# Editing a helical minibinder against a Trichuris globin

The target, a globin domain-containing protein from the whipworm Trichuris: MVSIGVLKDHLSKCTLSMENGGQLFKHIFTANPELRRFYDVEDIDPDDTAKSRNIQQAGGSLLNSITYLVNQYDNERSFKQEIKEQICDFRERGIKLEDARKIKTGIIQFIKSKIGAQWSVKEEKEWELFFKRYYDAMKQHGLE

The starting design, a 63-residue minibinder: MKISDSIEEIFKYLRSFDFDDEDKLRKILKRIRKEAKKTGLEGDKEVKRLIRLLERILRNLEQ

The two are predicted to dock like this:
């Protein structure tokens, strides 16, 4: 159902780097500022969090995981294993499923910012389908 | 150069570095582990998260 080629093309414009990791979480915190408490930056304006090494690391990890899940979308074993790694990362920070669901909007906005004028409702729907499976898998494998 | 300054230099280098070069990532990871051991920072949360991040990227590149 999801067009993996479209998602891979989008991610090719989201280079895996510490700088982009910071920009990813800038979008996440702009969309949902309350999430800053899980990353010890609740006193920092979302725009200013992108330079923090902690935030850059967290964003690099998240972007790496999303990239891998897209690349392994049709490999059930690899997809499941990476979901379990993500669950561990969220649990370490005290992030529950309801909190994790709030991360999607910022991720999509980050990707949209890299795509620019080529972005449309169709691309957004493809990412919504990906994230539906993403969160369904997290619930299935024990993120509360 | 201080040991902690070496780790800070690595973080600065990584900020805009594209993580698609497996050989460079292995060298950086080896360097970080060595410096963390010398400085007693193996238990530091930030250092541990960086090491885990790089290990995951390398694992994903090797597949």
């Amino acid at each position: 159902m999801v067009s993996i080629g479209v998602l891979k093309d989008h991610l090719s414009k989201c280079t895996l780097s510490m700088e982009n990791g910071g920009q990813l979480f800038k979008h996440i915190f702009t969309a949902n500022p309350e999430l800053r408490r899980f990353y010890d930056v609740e006193d920092i304006d979302p725009d200013d969090t992108a330079k923090s090494r902690n935030i850059q690391q967290a964003g690099g990890s998240l972007l790496n995981s999303i990239t891998y899940l897209v690349n392994q979308y049709d490999n059930e074993r690899s997809f499941k294993q990476e979901i379990k790694e993500q669950i561990c990362d969220f649990r370490e920070r005290g992030i529950k499923l309801e909190d994790a669901r709030k991360i999607k909007t910022g991720i999509i906005q980050f990707i949209k910012s890299k795509i620019g004028a080529q972005w449309s409702v169709k691309e957004e729907k493809e990412w919504e389908l990906f994230f539906k499976r993403y969160y369904d898998a997290m619930k299935q494998h024990g993120l509360e | 150069m201080k040991i902690s300054d070496s780790i800070e230099e690595i973080f600065k280098y990584l900020r805009s570095f594209d993580f698609d070069d497996e050989d460079k990532l292995r060298k950086i990871l080896k360097r970080i582990r060595k410096e963390a051991k010398k400085t007693g920072l193996e238990g530091d949360k930030e250092v541990k998260r960086l090491i885990r991040l790089l290990e995951r990227i390398l694992r994903n590149l090797e597949q």

The binder's third helix lay along a mostly helical face of the target, running from target Arg53 and Gln57 past Gly60 and Ser61 to Asn64 and Tyr68. Binder arginines reached an acidic strip beside it, formed by target Glu82, Glu85, Asp89 and Glu92. The binder's first helix and the following loop met the target around Leu16, Ser17 and Met18.

All structures and effects on binding described here were computed from predicted interfaces rather than measured. Each mutant was made from the best design so far and compared with it.

## F11L and R49Y

Binder Phe11, in the first helix, rested against target Met18, Arg53 and Gln57. Binder Arg49, in the third, sat near the like charge of target Arg93.

Together, F11L and R49Y were predicted to reduce affinity. The mutant could not be placed reliably on the target, so neither new contacts nor the share of each edit could be judged. The starting design was kept.

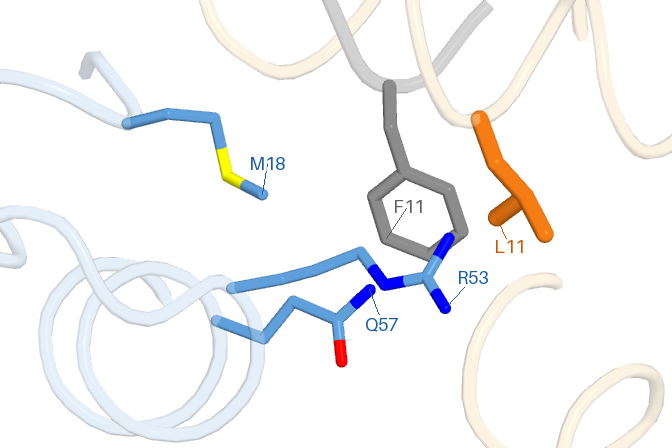
F11L beside target Met18, Arg53 and Gln57, with the old side chain in gray, the new one in orange and target residues in blue. The close-ups each come from a single predicted structure, whose polar contacts are dashed; the discussion ignores those that don't recur across predictions.

## N60D

Binder Asn60, late in the third helix, hydrogen-bonded to target Asn64 and lay against Tyr68.

In the prediction, N60D seemed to hurt binding, and it was dropped. The mutant's placement was uncertain. Aspartate resembles asparagine in shape, but it lacks the amide's hydrogen-bond donor and may have brought a negative charge too near target Glu82.

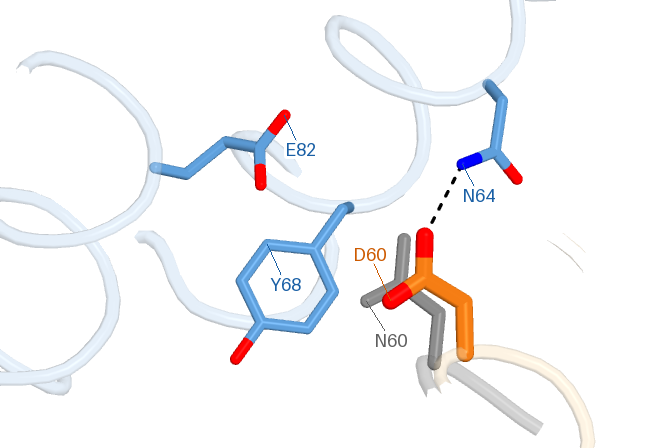
N60D with target Asn64, Tyr68 and Glu82.

## L53V

Binder Leu53, midway along the third helix, covered target Gly60 and Ser61.

The modelled interaction was essentially undisturbed by L53V. Valine touched only Ser61, while binder Ile57 lost target Leu16 and binder Arg59 lost its salt bridge to target Glu85. Those contacts apparently mattered little here, but the smaller side chain offered no gain, so leucine stayed.

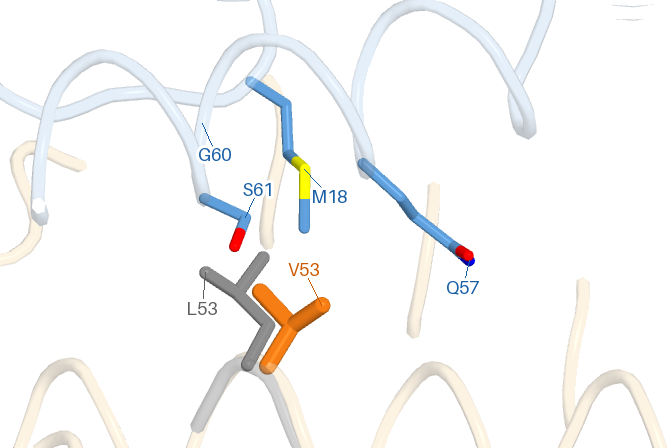
L53V with target Met18, Gln57, Gly60 and Ser61.

## L50N

Binder Leu50, in the third helix, only grazed target Gln57.

The L50N mutant's affinity was estimated to be lower than that of the best design so far, and it was discarded. No dependable binding geometry emerged. So faint a contact hardly explains the loss; leucine may instead have supported the binder's own fold, which the polar, helix-disfavoring asparagine would do poorly.

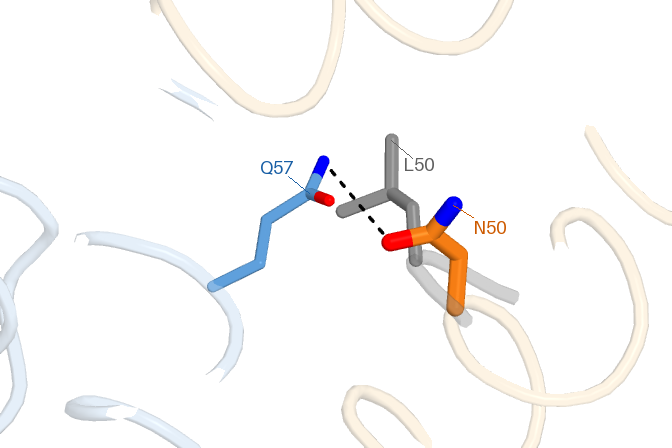
L50N beside target Gln57.

## N60H

Binder Asn60 still hydrogen-bonded to target Asn64 and leaned on Tyr68.

After N60H, the computed interface was plausibly far more stable. Histidine kept both partners and added a hydrogen bond to target Glu82. Its ring has two nitrogens and a flat face, which probably let it link the polar groups while resting on the tyrosine. Binder Leu53 lost target Gly60 and binder Arg59 lost target Glu85, but this mutant became the best design so far.

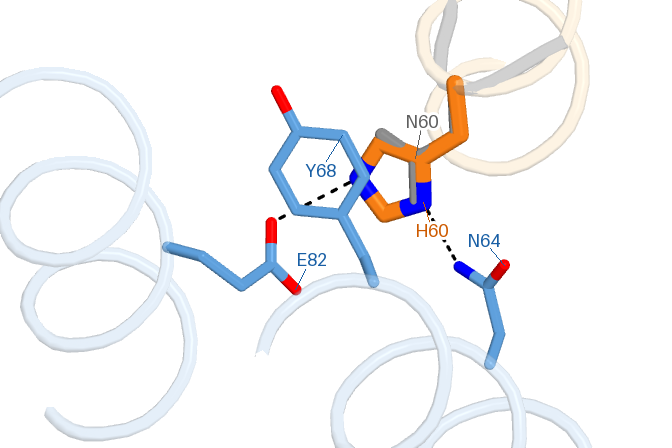
N60H with target Asn64, Tyr68 and Glu82.

## F11L

In the His60 design, binder Phe11 lay against target Arg53 and Gln57.

On its own, F11L was predicted to be strongly affinity-reducing. Leucine retained only Arg53. Binder His60 settled against target Asn64, but backbone-involving hydrogen bonds disappeared between binder Arg15 and target Glu19, and between binder Glu46 and target Gln57. The broad aromatic ring probably helped seat this end of the binder, and it was retained.

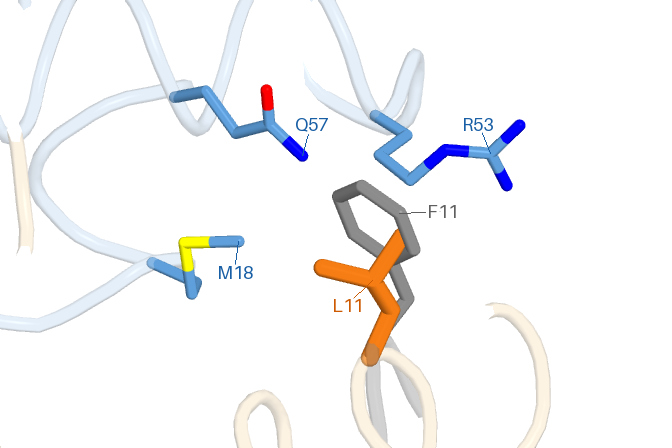
F11L with target Met18, Arg53 and Gln57.

## D18Y

Binder Asp18, in the loop after the first helix, touched target Thr15.

D18Y seemed to hurt predicted binding, so aspartate stayed. Tyrosine touched both Thr15 and Ser17 of the target, and the contacts therefore did not explain the decline. A larger footprint does not guarantee a better design.

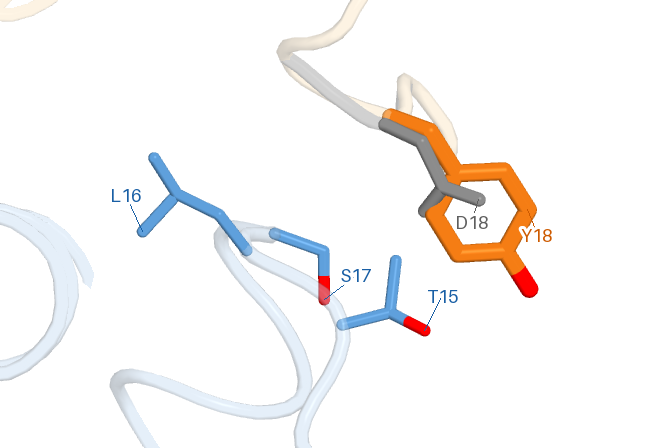
D18Y with target Thr15, Leu16 and Ser17.

## L50N

With His60 in place, binder Leu50 made only glancing contact with target Met18 and Gln57.

Due to L50N, the modelled interaction was severely undermined, and the edit was rejected. Again the binder had no reliable placement. The better contact at position 60 evidently could not make up for whatever support leucine supplied.

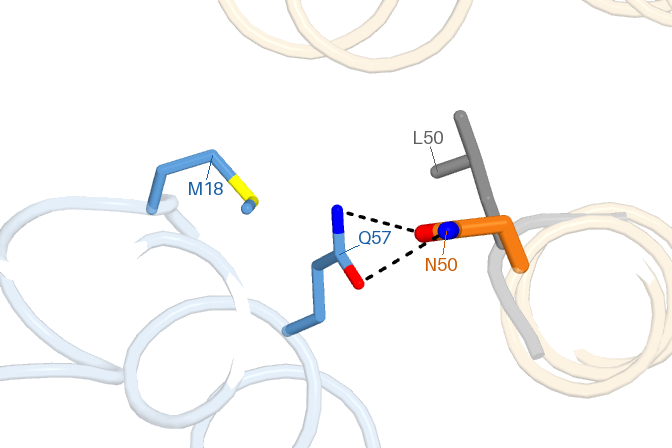
L50N with target Met18 and Gln57.

## H60V

Binder His60 hydrogen-bonded to target Asn64 and Glu82 and rested on Tyr68.

The H60V mutant's estimated affinity fell far below that of the best design so far, so histidine remained. The mutant's position on the target was uncertain. Valine's side chain cannot form hydrogen bonds. Taken with aspartate, asparagine and histidine, this suggested that the site favored a hydrogen-bond donor, ideally one able to reach Glu82.

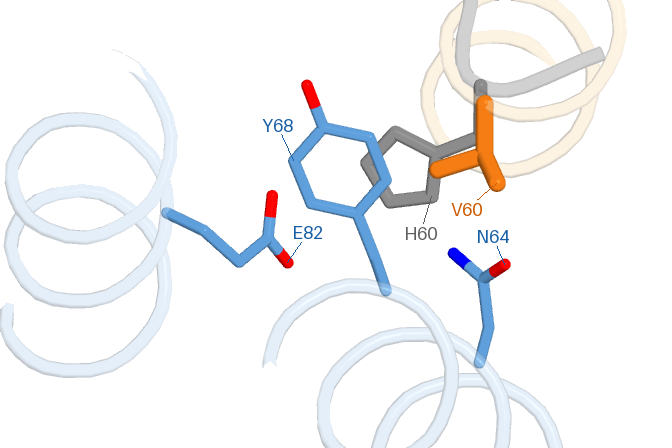
H60V, with the mutant overlaid on the earlier design's pose, beside target Asn64, Tyr68 and Glu82.

## R15M

Binder Arg15, in the first helix, lay against target Lys51 and Gln56, and its backbone hydrogen-bonded to that of target Glu19.

The predicted interface was plausibly more stable after R15M. Methionine nestled against target Met18, Glu19 and Gln56, and binder Leu53 regained target Gly60. A flexible, uncharged chain may have suited Met18 while removing a positive charge near Lys51. R15M was carried forward alongside N60H.

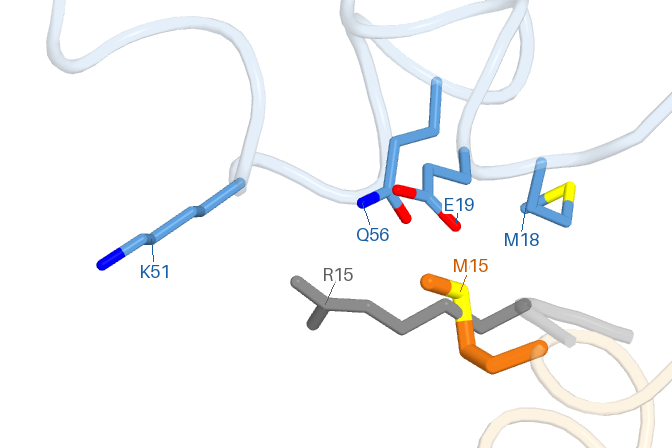
R15M with target Met18, Glu19, Lys51 and Gln56.

## M15R and L53F

Binder Met15 contacted target Met18, Glu19 and Gln56, while binder Leu53 covered target Gly60 and Ser61.

The pair M15R and L53F was computed to enhance affinity, and it became the best design so far. The restored arginine only brushed target Met18, Lys51 and Gln56, whereas phenylalanine spread over target Gln57, Gly60 and Ser61.

Binder Arg49 gained a salt bridge to target Glu92 and contact with Arg93, and binder Arg52 hydrogen-bonded to the backbone of target Glu85. Binder Glu8 lost its salt bridge to target Arg53, and binder Asp18 and Phe19 lost hydrogen bonds to target Thr15 and Leu16, respectively.

This mutant differed from the earlier His60 design only by L53F, so that edit could be credited with the gain over that design. Glycine and serine leave room on a helix surface, which the ring probably filled. Whether restoring arginine helped or hurt was not separated out.

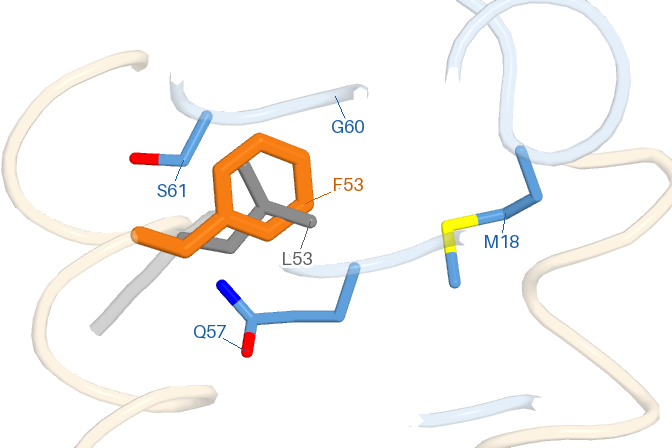
L53F with target Met18, Gln57, Gly60 and Ser61.

## F19Y

Binder Phe19, in the loop, lay across target Leu16, Ser17 and Met18.

F19Y seemed to do little to predicted binding. Tyrosine touched only Leu16, binder Arg15 moved against target Met18, and binder Ile57 lost target Asn64. The added hydroxyl found no hydrogen-bond partner on the target, and the shared aromatic ring was probably enough. Phenylalanine was kept.

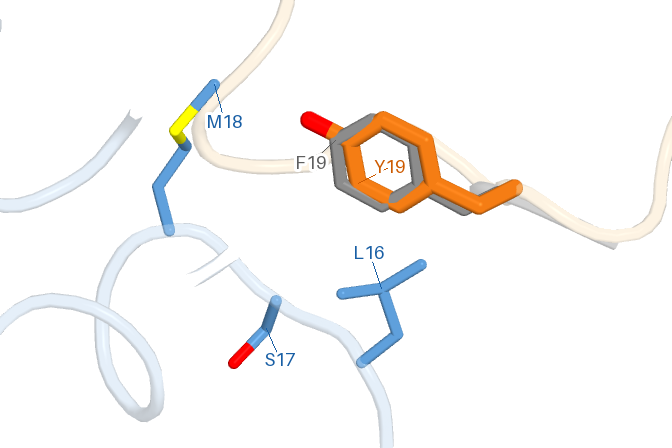
F19Y with target Leu16, Ser17 and Met18.

## L50N

In the design carrying Phe53 and His60, binder Leu50 just reached target Gln57.

Due to L50N, the predicted interaction was greatly weakened, and leucine stayed. Asparagine grazed Gln57 much as leucine had. Binder Glu8 and Arg52 gained salt bridges to target Arg53 and Glu92, respectively, but Arg52 lost its hydrogen bond to the backbone of target Glu85, and binder Arg15 approached the like charge of target Arg53. These mixed shifts did not account for so large a loss, which again hinted at a role within the binder.

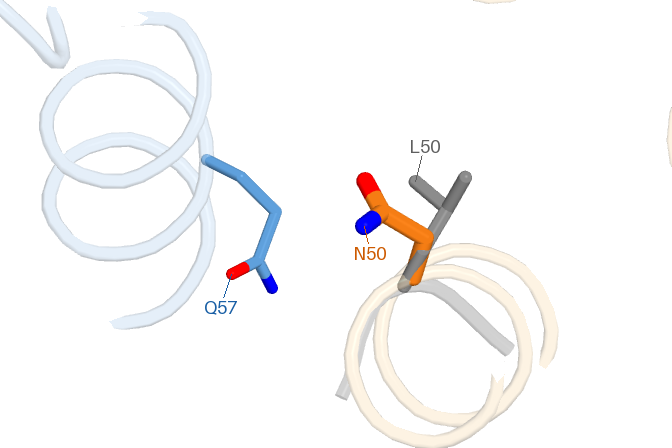
L50N next to target Gln57.

## F19Y and L50N

Binder Phe19 spanned target Leu16, Ser17 and Met18, and binder Leu50 skimmed target Gln57.

The double mutant's affinity was estimated to be much lower than that of the best design so far, and neither edit was kept. Tyrosine touched only Leu16, asparagine still skimmed Gln57, and binder Ile57 lost target Asn64. Each edit had been tried alone on this same design, and those results pointed to L50N as the likely cause.

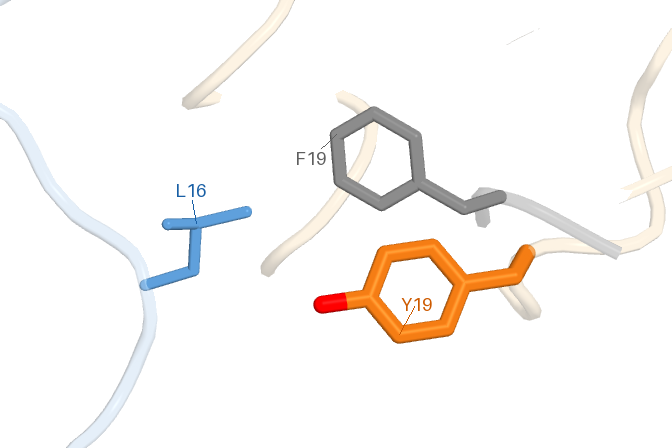
F19Y beside target Leu16, with the previous binder overlaid on the new pose.

## I57V

Binder Ile57, in the third helix, sat against target Leu16 and Asn64.

After I57V, the modelled interface was plausibly as stable as before. Valine kept both contacts, and binder Phe53 now also reached target Leu16, perhaps offsetting the lost carbon. Either branched, nonpolar side chain seemed adequate, and isoleucine remained.

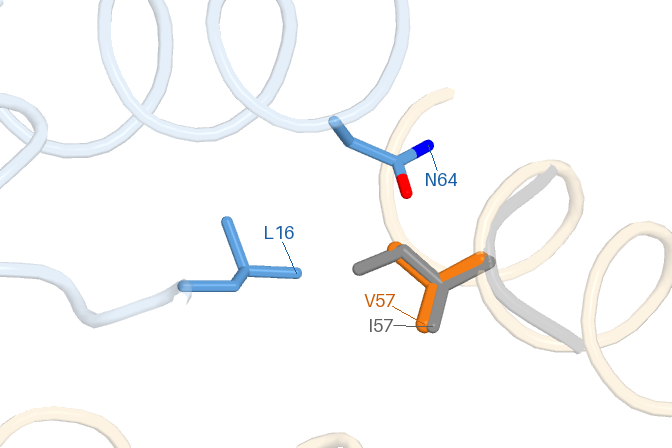
I57V with target Leu16 and Asn64.

## R56Q and I57H

Binder Arg56, in the third helix, formed salt bridges with target Glu82, Glu85 and Asp89 and a hydrogen bond with Ser65. Its neighbor Ile57 touched target Leu16 and Asn64.

R56Q with I57H was predicted to reduce affinity, and the pair was not adopted. Glutamine hydrogen-bonded to target Asn64, Ser65 and Glu82, while histidine kept isoleucine's contacts and added a hydrogen bond to Asn64.

Binder Arg52 lost its hold on target Glu85 and took over the Glu92 salt bridge from binder Arg49. Arg49 gained a backbone hydrogen bond to target Gln57, and binder Phe53 reached target Leu16. Neutral hydrogen bonds may have been a poor trade for a positive charge facing the acidic strip, or histidine may have suited Leu16 badly. Neither edit was tested alone.

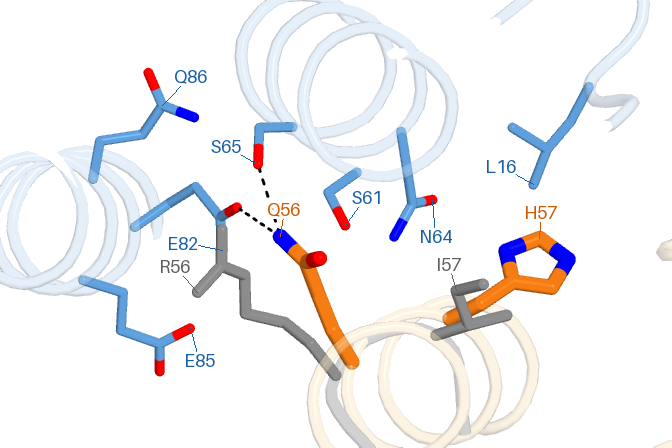
R56Q and I57H with target Leu16, Ser61, Asn64, Ser65, Glu82, Glu85 and Gln86.

## The final design

The best design overall carried L53F and N60H, with position 15 back to arginine. Its interface was modelled with confidence, and its predicted binding was far better than that of the starting design.

Final sequence: MKISDSIEEIFKYLRSFDFDDEDKLRKILKRIRKEAKKTGLEGDKEVKRLIRFLERILRHLEQ

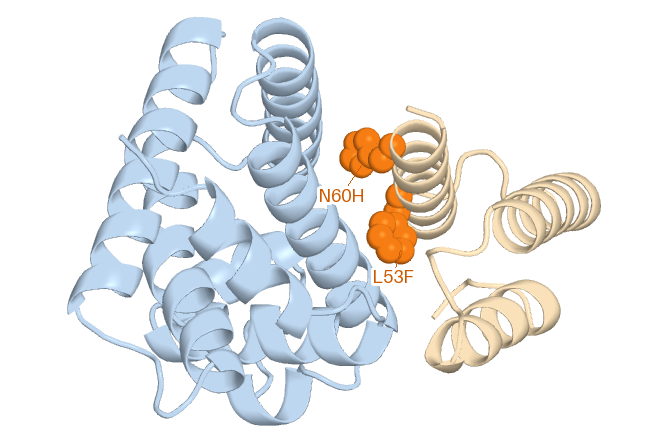
The final complex, with the target in pale blue, the binder in pale orange and the side chains that differ from the start as orange spheres.

## What this target wants from a binder

The predictions favored a third helix that matched each patch it crossed. At binder position 60, they preferred histidine, which hydrogen-bonded to target Asn64 and Glu82 and lay against Tyr68. At 53, they preferred phenylalanine over target Gln57, Gly60 and Ser61. At 57, isoleucine and valine served about equally against target Leu16 and Asn64.

Charged and polar contacts flanked these positions. Binder Arg49, Arg52 and Arg56 faced the target's acidic strip, binder Glu46 paired with target Arg53, and binder Gln63 hydrogen-bonded to target Tyr68. None of these was edited alone, so their individual worth remained uncertain.

Beyond that helix, the predictions favored phenylalanine at binder position 11, against target Arg53, and accepted phenylalanine or tyrosine at 19, by target Leu16. Methionine at 15 helped alongside Leu53 but was never tried with Phe53.

They disfavored aspartate or valine at 60, leucine at 11, tyrosine at 18 and the pairing of R56Q with I57H. Most consistently, they disfavored replacing Leu50 with asparagine, even though that residue scarcely met the target.